# Designing a minibinder against a YraN family protein

A tryptophan sits in a loop near the C terminus of the target, a YraN family protein from Maritalea. Its indole ring offers both a flat surface and a hydrogen-bond donor, beside a helix of aromatic, aliphatic and lysine side chains.

Target sequence, possibly one domain of the protein: MPNSSKRTKAEHFGRKGEFWAKIFLSLKGFRVIDQRFKARGGEIDLIAKRGEMLVFVEVKARRKQEHLGEAFEAVRKDRIISAAQYWLSQNPQYQTRTIRFDVIGLAPLVWPVHIVDAFQTN

Starting 90-residue binder: MFYREFLRENADKSLEELVEAFLEAPLKSSVSAISDEEGEEINRKILEKNPDIKNPESFFKLFLAYSLARFIGSPEERDRYLDEFEAIFA

Predicted complex (target, then binder):
């Protein structure tokens, strides 16, 4: 019985991570235009734009700031790139935009870690 | 549009509704952007003034208030603005 209470609190923070990332992106001047995009073999947490820049964003949330480093190492860039290519095929109005892949790390009550241009297509 | 009125008009909304209203408001884009250095400074100020804060939603609402307060030119008016939203959100 006590394990379900701990698990519920962790689930709430993890589920809210993308919501908090939207707020963070808003404050940095981005407009979120899509979220939780699923494609065969991959998923993108958030898709945002600022001017001519289109950004595909992976969100990592942890209960402690010290655990974000491991979360960043776990990013599956090939899956994100594949999903982004599919998203662009479904949204041709954005195909001429400059694209970028970012990672955002969240922990409670700290300014997020934003890794701009975390990886590129090869 | 005066940025200080935005939060007064939207203070009782959920965080999601507040953010949606913020993104749709006719605010100038040059006003909304903050740097990581500014974000870290705001983060520190909120925690110093609110050492018992634990609710992430309250924290983010205060963060928005501090972000908008950057553009109030009068220090006394800015302090009154922040005190108002500390009382509401903290």
């Amino acid at each position: 019985m006590p394990n379900s209470s701990k698990r519920t609190k962790a689930e709430h923070f993890g589920r809210k991570g993308e919501f908090w990332a939207k707020i963070f992106l808003s404050l940095k001047g981005f407009r979120v235009i899509d979220q939780r995009f699923k494609a065969r073999g991959g998923e993108i947490d958030l898709i945002a734009k600022r001017g001519e820049m289109l950004v595909f964003v992976e969100v990592k949330a942890r209960r402690k700031q010290e655990h974000l480093g491991e979360a960043f190492e776990a990013v599956r860039k090939d899956r994100i790139i594949s999903a982004a290519q599919y998203w662009l095929s479904q949204n041709p109005q954005y195909q001429t935009r400059t694209i970028r892949f970012d990672v955002i790390g969240l922990a409670p009550l700290v300014w997020p870690v934003h890794i701009v241009d975390a990886f590129q297509t090869n | 549009m005066f940025y200080r009125e935005f939060l007064r008009e939207n203070a009782d909304k959920s965080l999601e509704e507040l953010v949606e209203a913020f993104l749709e408001a006719p605010l100038k884009s040059s006003v909304s952007a903050i740097s990581d250095e500014e974000g870290e400074e705001i983060n520190r100020k909120i925690l110093e003034k609110n050492p018992d804060i634990k609710n992430p939603e309250s924290f983010f609402k205060l963060f928005l208030a501090y972000s908008l307060a950057r553009f109030i030119g009068s220090p006394e008016e800015r302090d009154r603005y922040l005190d108002e939203f500390e009382a509401i959100f903290a």

Every structure and effect on binding here is a computer prediction, not a measurement. Each round mutates the current lead, the best binder so far, and target residues are always identified as such.

## Round 1

E16R, F22M and F59I alter residues that respectively meet target F19, graze target S26 and rest on target L109. The combination is predicted to weaken binding. I59 still reaches L109, but R16 and M22 find no lasting partner and the binder shifts. Losing the F19 contact may contribute, and the starting design stays.

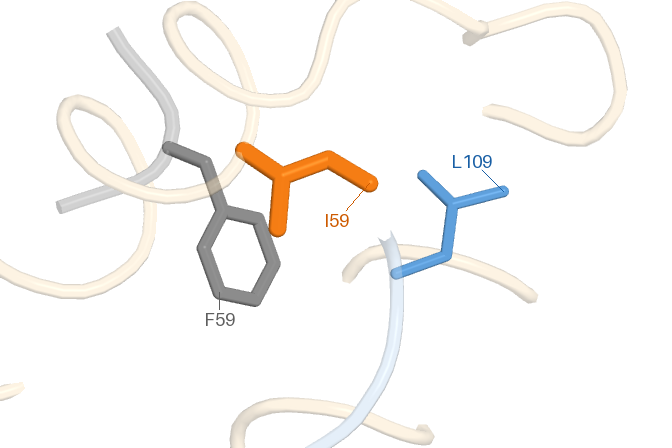
F59I beside target L109, with the old side chain gray, the new one orange and target residues blue. Here and below, any dashes link polar atoms that lie close in one sampled model; the discussion ignores those that don't recur across predictions.

## Round 2

L23A, I34T and F60Q replace three hydrophobic residues. L23 brushes target S26, I34 lies against target L27 and W111, and F60 covers target W20 and I23. The set is predicted to weaken binding greatly, leaving no reliable bound structure. Too much nonpolar surface may have gone at once.

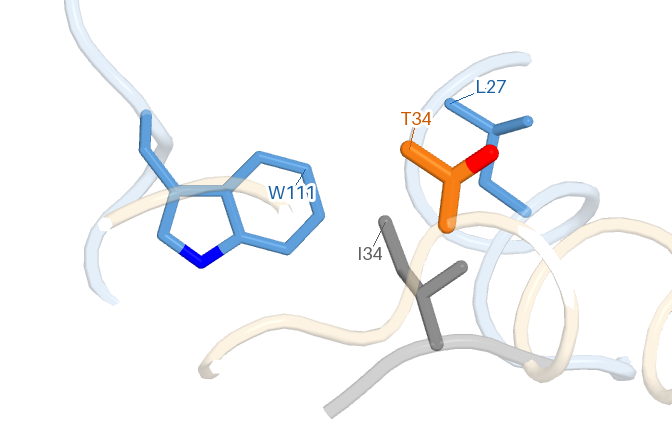
I34T overlaid on the lead's pose, with target L27 and W111.

## Round 3

G39M and I53M place methionines where the binder only skims target W111 and L109. They are predicted to destabilize the complex severely, and the binder's placement becomes uncertain. Such faint contacts explain little, although a glycine site may lack room for methionine.

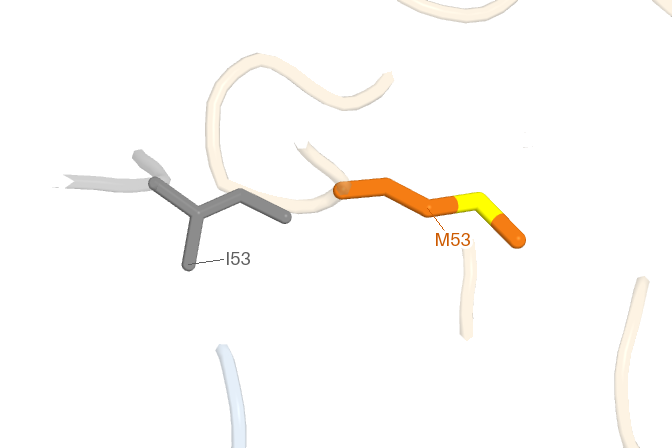
I53M overlaid on the lead's pose, with no target residue near enough to draw.

## Round 4

L23Y enlarges the leucine near target S26, while D36E lengthens an aspartate that forms a salt bridge with target K28 and a hydrogen bond with target W111. Binding is predicted to weaken sharply, again without a dependable pose. Glutamate keeps the charge but may misplace it, or the tyrosine may be too bulky.

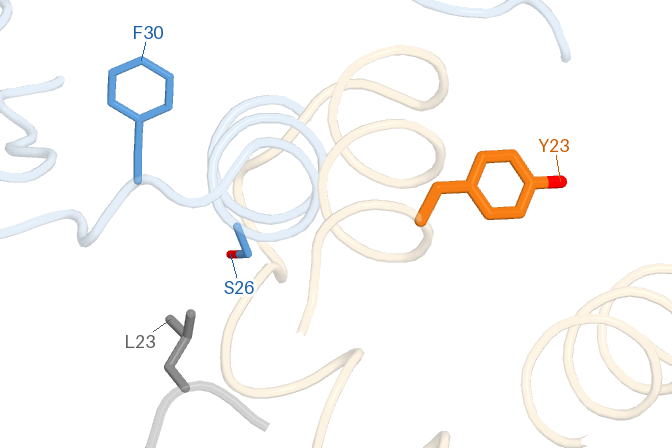
L23Y overlaid on the lead's pose, with target S26 and F30.

## Round 5

F60N removes the ring lying on target W20 and I23, and S67A removes a hydroxyl at the edge of target L27. The pair is predicted to strengthen binding, and both join the current lead. N60 still meets W20, and A67 settles against L27. Binder F63 now reaches W20, and binder F22 reaches I23. Alanine plausibly suits the nonpolar leucine, but the credit cannot be divided.

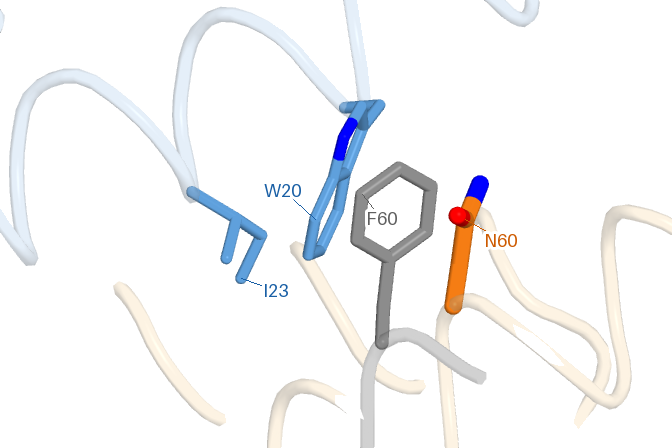
F60N with target W20 and I23.

## Round 6

A25S changes a loop residue with no regular partner. K28P and E57D change helical residues that graze target R31 and K16, respectively. Together they are predicted to stabilize the complex, so all three are carried forward. D57 forms a salt bridge with K16, P28 skims target S26, and S25 stays unengaged. The ion pair may help, as may removing a positive charge near R31.

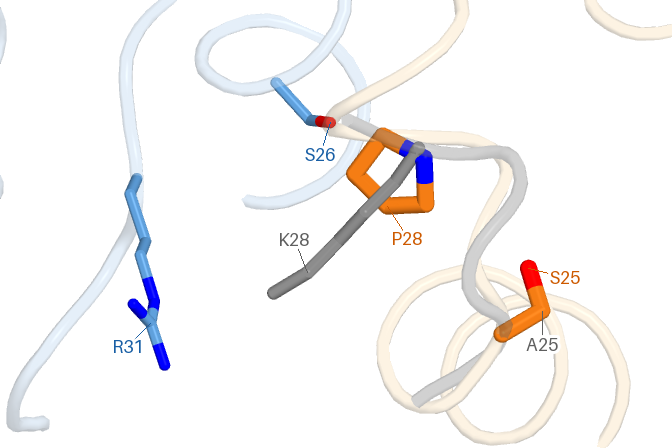
K28P and A25S with target S26 and R31.

## Round 7

N43S shortens a residue that hydrogen-bonds to the backbone of target L109 and W111 and rests on target V110 and W111. It comes with K54R, on the fringe of L109, and P56D, against target P108. Predicted binding is essentially unchanged, and the lead stands. S43 loses those hydrogen bonds, but D56 makes one to the L109 backbone, perhaps compensating. R54 remains peripheral.

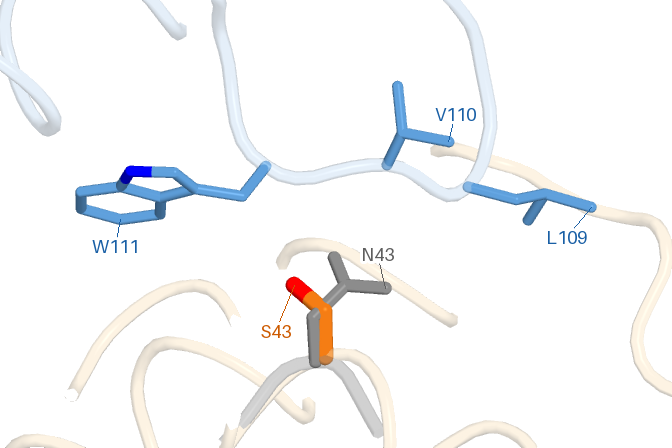
N43S with target L109, V110 and W111.

## Round 8

V19E, P56I and F59V alter contacts with target F19 and I23, P108, and L109, respectively. They are predicted to weaken binding substantially. E19 gains a salt bridge with target K22 but leaves I23. I56 adds target F13, V59 keeps L109, and binder N43 loses its hold on target W111. The new ion pair seemingly cannot offset the disturbed packing.

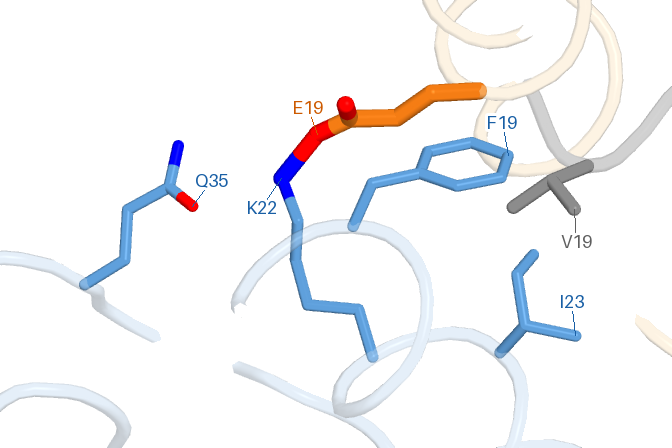
V19E with target F19, K22, I23 and Q35.

## Round 9

F22G strips away the ring touching target I23, and N60M replaces the amide against target W20. A large destabilization is predicted. M60 retains W20, but G22 loses contact, and binder V19, L23 and P56 each lose a partner. Glycine probably leaves a gap and loosens its helix.

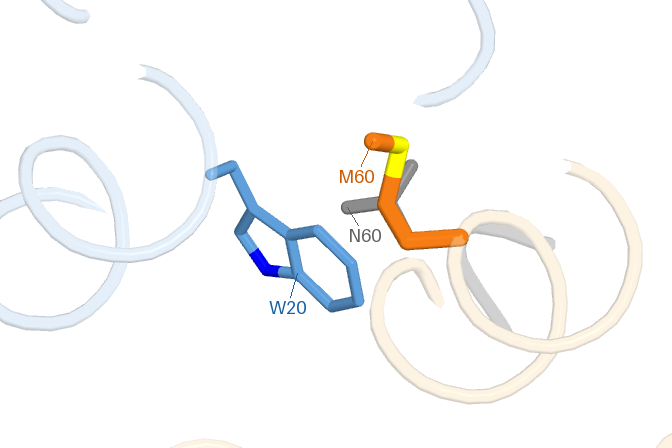
N60M with target W20.

## Round 10

F22I and E40L put aliphatic side chains where the lead meets target I23 and W111. The complex is predicted to be much less stable. L40 still lies on W111, whereas I22 loses steady contact and binder F63 leaves target W20. Isoleucine may lack the reach of phenylalanine.

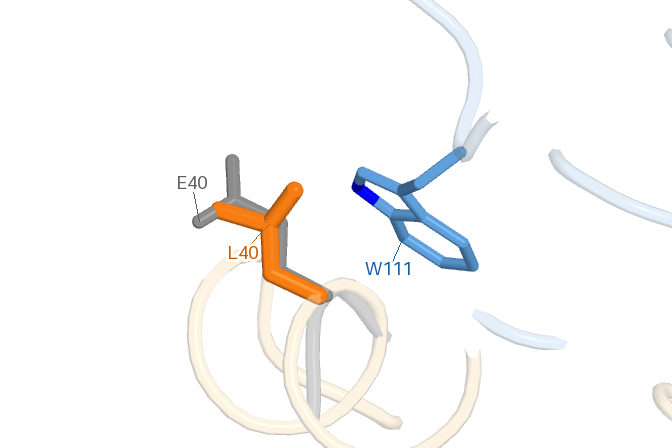
E40L with target W111.

## Round 11

S35A changes a loop residue that grazes target W111, and L64V one that grazes target W20 and I23. They are predicted to weaken binding markedly. Both contacts stay faint, yet binder E16 and V19 lose target F19. The effect may be indirect, arising from how the binder holds its shape.

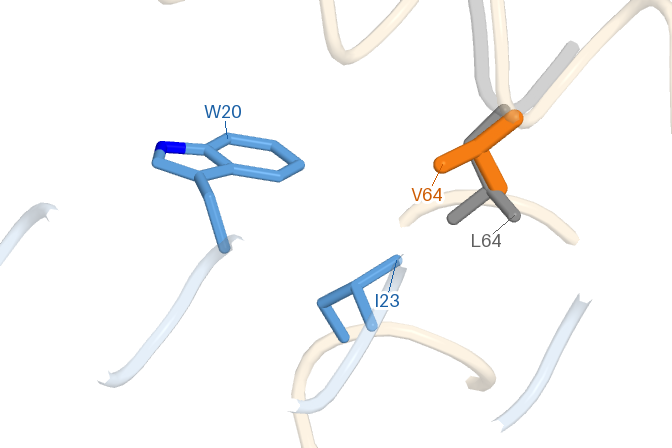
L64V with target W20 and I23.

## Round 12

F22L, L23N and N60G shrink or reshape residues resting on target I23, K22 and W20, respectively. The trio is predicted to destabilize the complex. L22 moves to target S26, N23 hydrogen-bonds to the backbone of target V32, and G60 hardly reaches W20. Lost packing on target W111 and P108 may outweigh the gains.

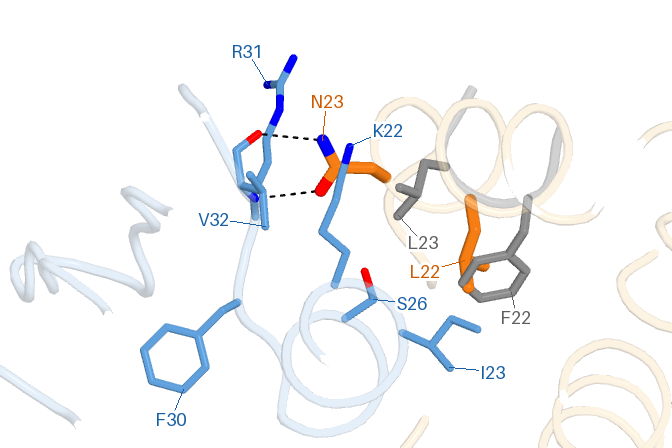
L23N and F22L with target K22, I23, S26, F30, R31 and V32.

## Round 13

E5D shortens a residue without target contacts, and D57E restores glutamate at the salt bridge with target K16. No appreciable change in binding is predicted, so the lead is kept. Neither new residue engages the target. The bridge therefore looks dispensable, and doubtful as the sole explanation for round 6.

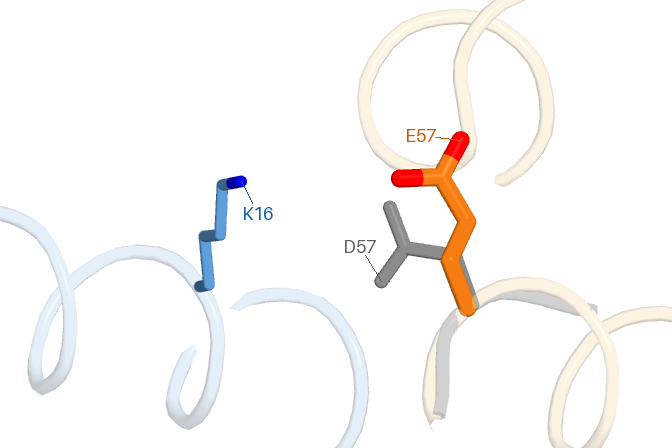
D57E with target K16.

## Round 14

L23K puts a charge on the residue against target K22. I53A trims one near target L109, and P56V replaces the proline on target P108. These mutations are predicted to destabilize the complex strongly. A53 and V56 keep similar contacts, but K23 sits close to K22, making repulsion between the lysines a likely contributor.

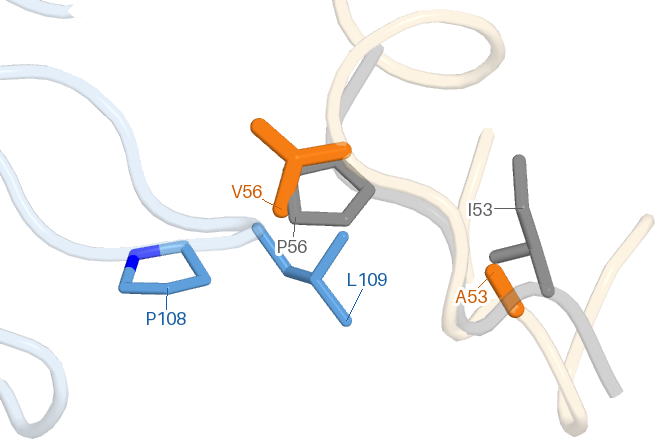
P56V and I53A with target P108 and L109.

## Round 15

E40A cuts back a side chain lying on target W111, while D57L removes the charge paired with target K16. Predicted binding is far weaker. A40 scarcely reaches the indole, and L57 has no partner. Since round 13 tolerates losing the salt bridge, suspicion falls on the uncovered tryptophan or on leucine itself.

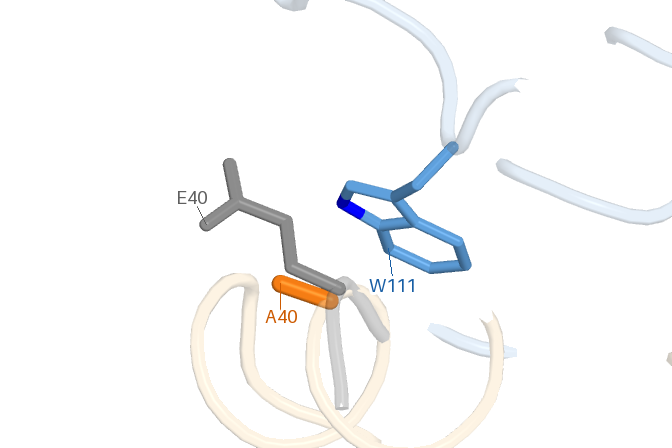
E40A with target W111.

## Round 16

L23F and G39S enlarge residues against target K22 and just beside target W111. They are predicted to weaken binding considerably. F23 spreads over target K22, I23 and S26, and S39 hydrogen-bonds to W111. However, binder D36 loses its bond to W111, E40 its packing there, and N43 its bond to target L109. Serine may crowd out this network.

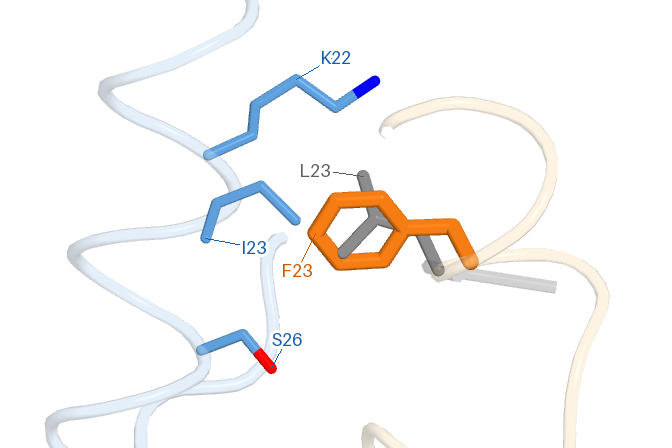
L23F with target K22, I23 and S26.

## Round 17

E16D shortens a residue resting on target F19, and D57Y replaces the partner of target K16. The pair is predicted to weaken binding. Y57 lies against the lysine without pairing charges, and D16 loses F19, as arginine did in round 1. Glutamate may best fit position 16, though neither round isolates it.

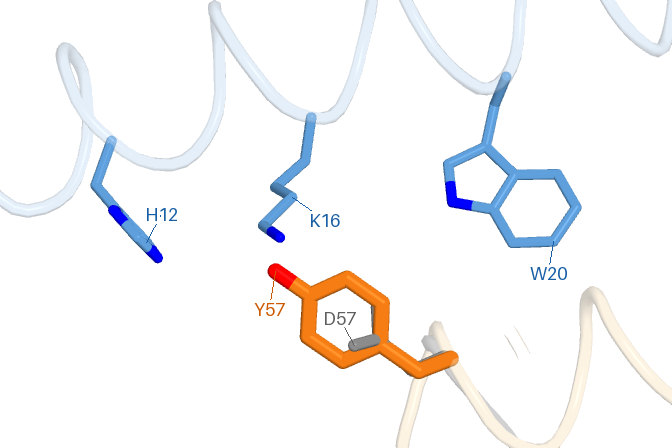
D57Y with target H12, K16 and W20.

## Round 18

A33L enlarges a loop residue on target K28, and N43L removes the amide bonded to the backbone of target L109 and W111. The prediction is a much less stable complex. L33 packs against target L27 and bonds to its backbone, while binder F63 loses L27. L43 still covers target V110 and W111, but its side chain cannot hydrogen-bond, and no substitute appears on that loop as in round 7.

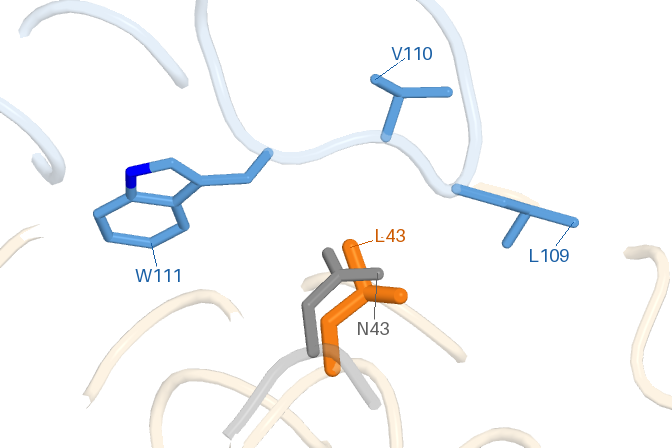
N43L with target L109, V110 and W111.

## Round 19

E20F alters a contact with target F19. I34D charges a residue nestled among target L27, K28 and W111, and D36Y replaces the carboxylate linking K28 and W111. Binding is predicted to weaken drastically, with no trustworthy pose. Hydrophobic packing and charge pairing probably suffer together.

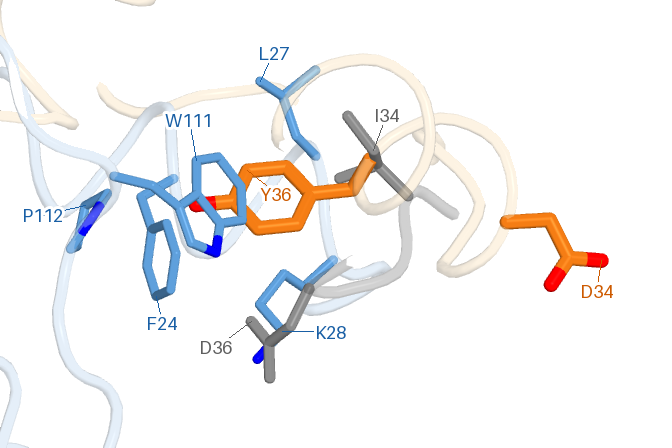
I34D and D36Y overlaid on the lead's pose, with target F24, L27, K28, W111 and P112.

## What the target wants

The best design is the round 6 lead, carrying A25S, K28P, E57D, F60N and S67A. It is predicted to bind far more strongly than the start, with a confidently modelled interface.

Final sequence: MFYREFLRENADKSLEELVEAFLESPLPSSVSAISDEEGEEINRKILEKNPDIKNPDSFNKLFLAYALARFIGSPEERDRYLDEFEAIFA

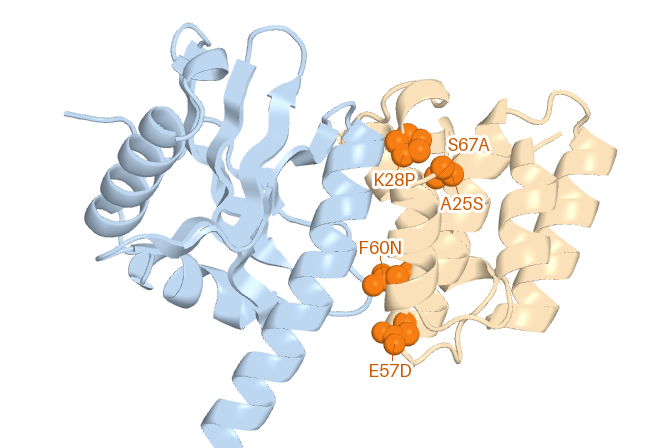
The final complex, with the target pale blue, the binder pale orange and side chains that differ from the start as orange spheres.

The predictions favor surrounding target W111 with the binder's hydrophobic I34, short acidic D36, longer E40 and aromatic F63, leaving glycine at 39. I34 also bonds to the backbone of target L27, and D36 pairs with target K28. The target's loop appears to need a hydrogen-bonding partner, supplied by binder N43, with P56 and F59 covering target P108 and L109.

Along the target helix, the predictions favor nonpolar binder residues V19, F22, L23 and A67, the stems of E16 and E20 on target F19, and a compact N60 on target W20. Either acidic residue serves at binder position 57.

They disfavor positive charge beside target K22, polar replacements for binder I34, smaller residues at binder position 22, and new contacts that displace those around target W111. Because every round combines mutations, each preference remains an inference.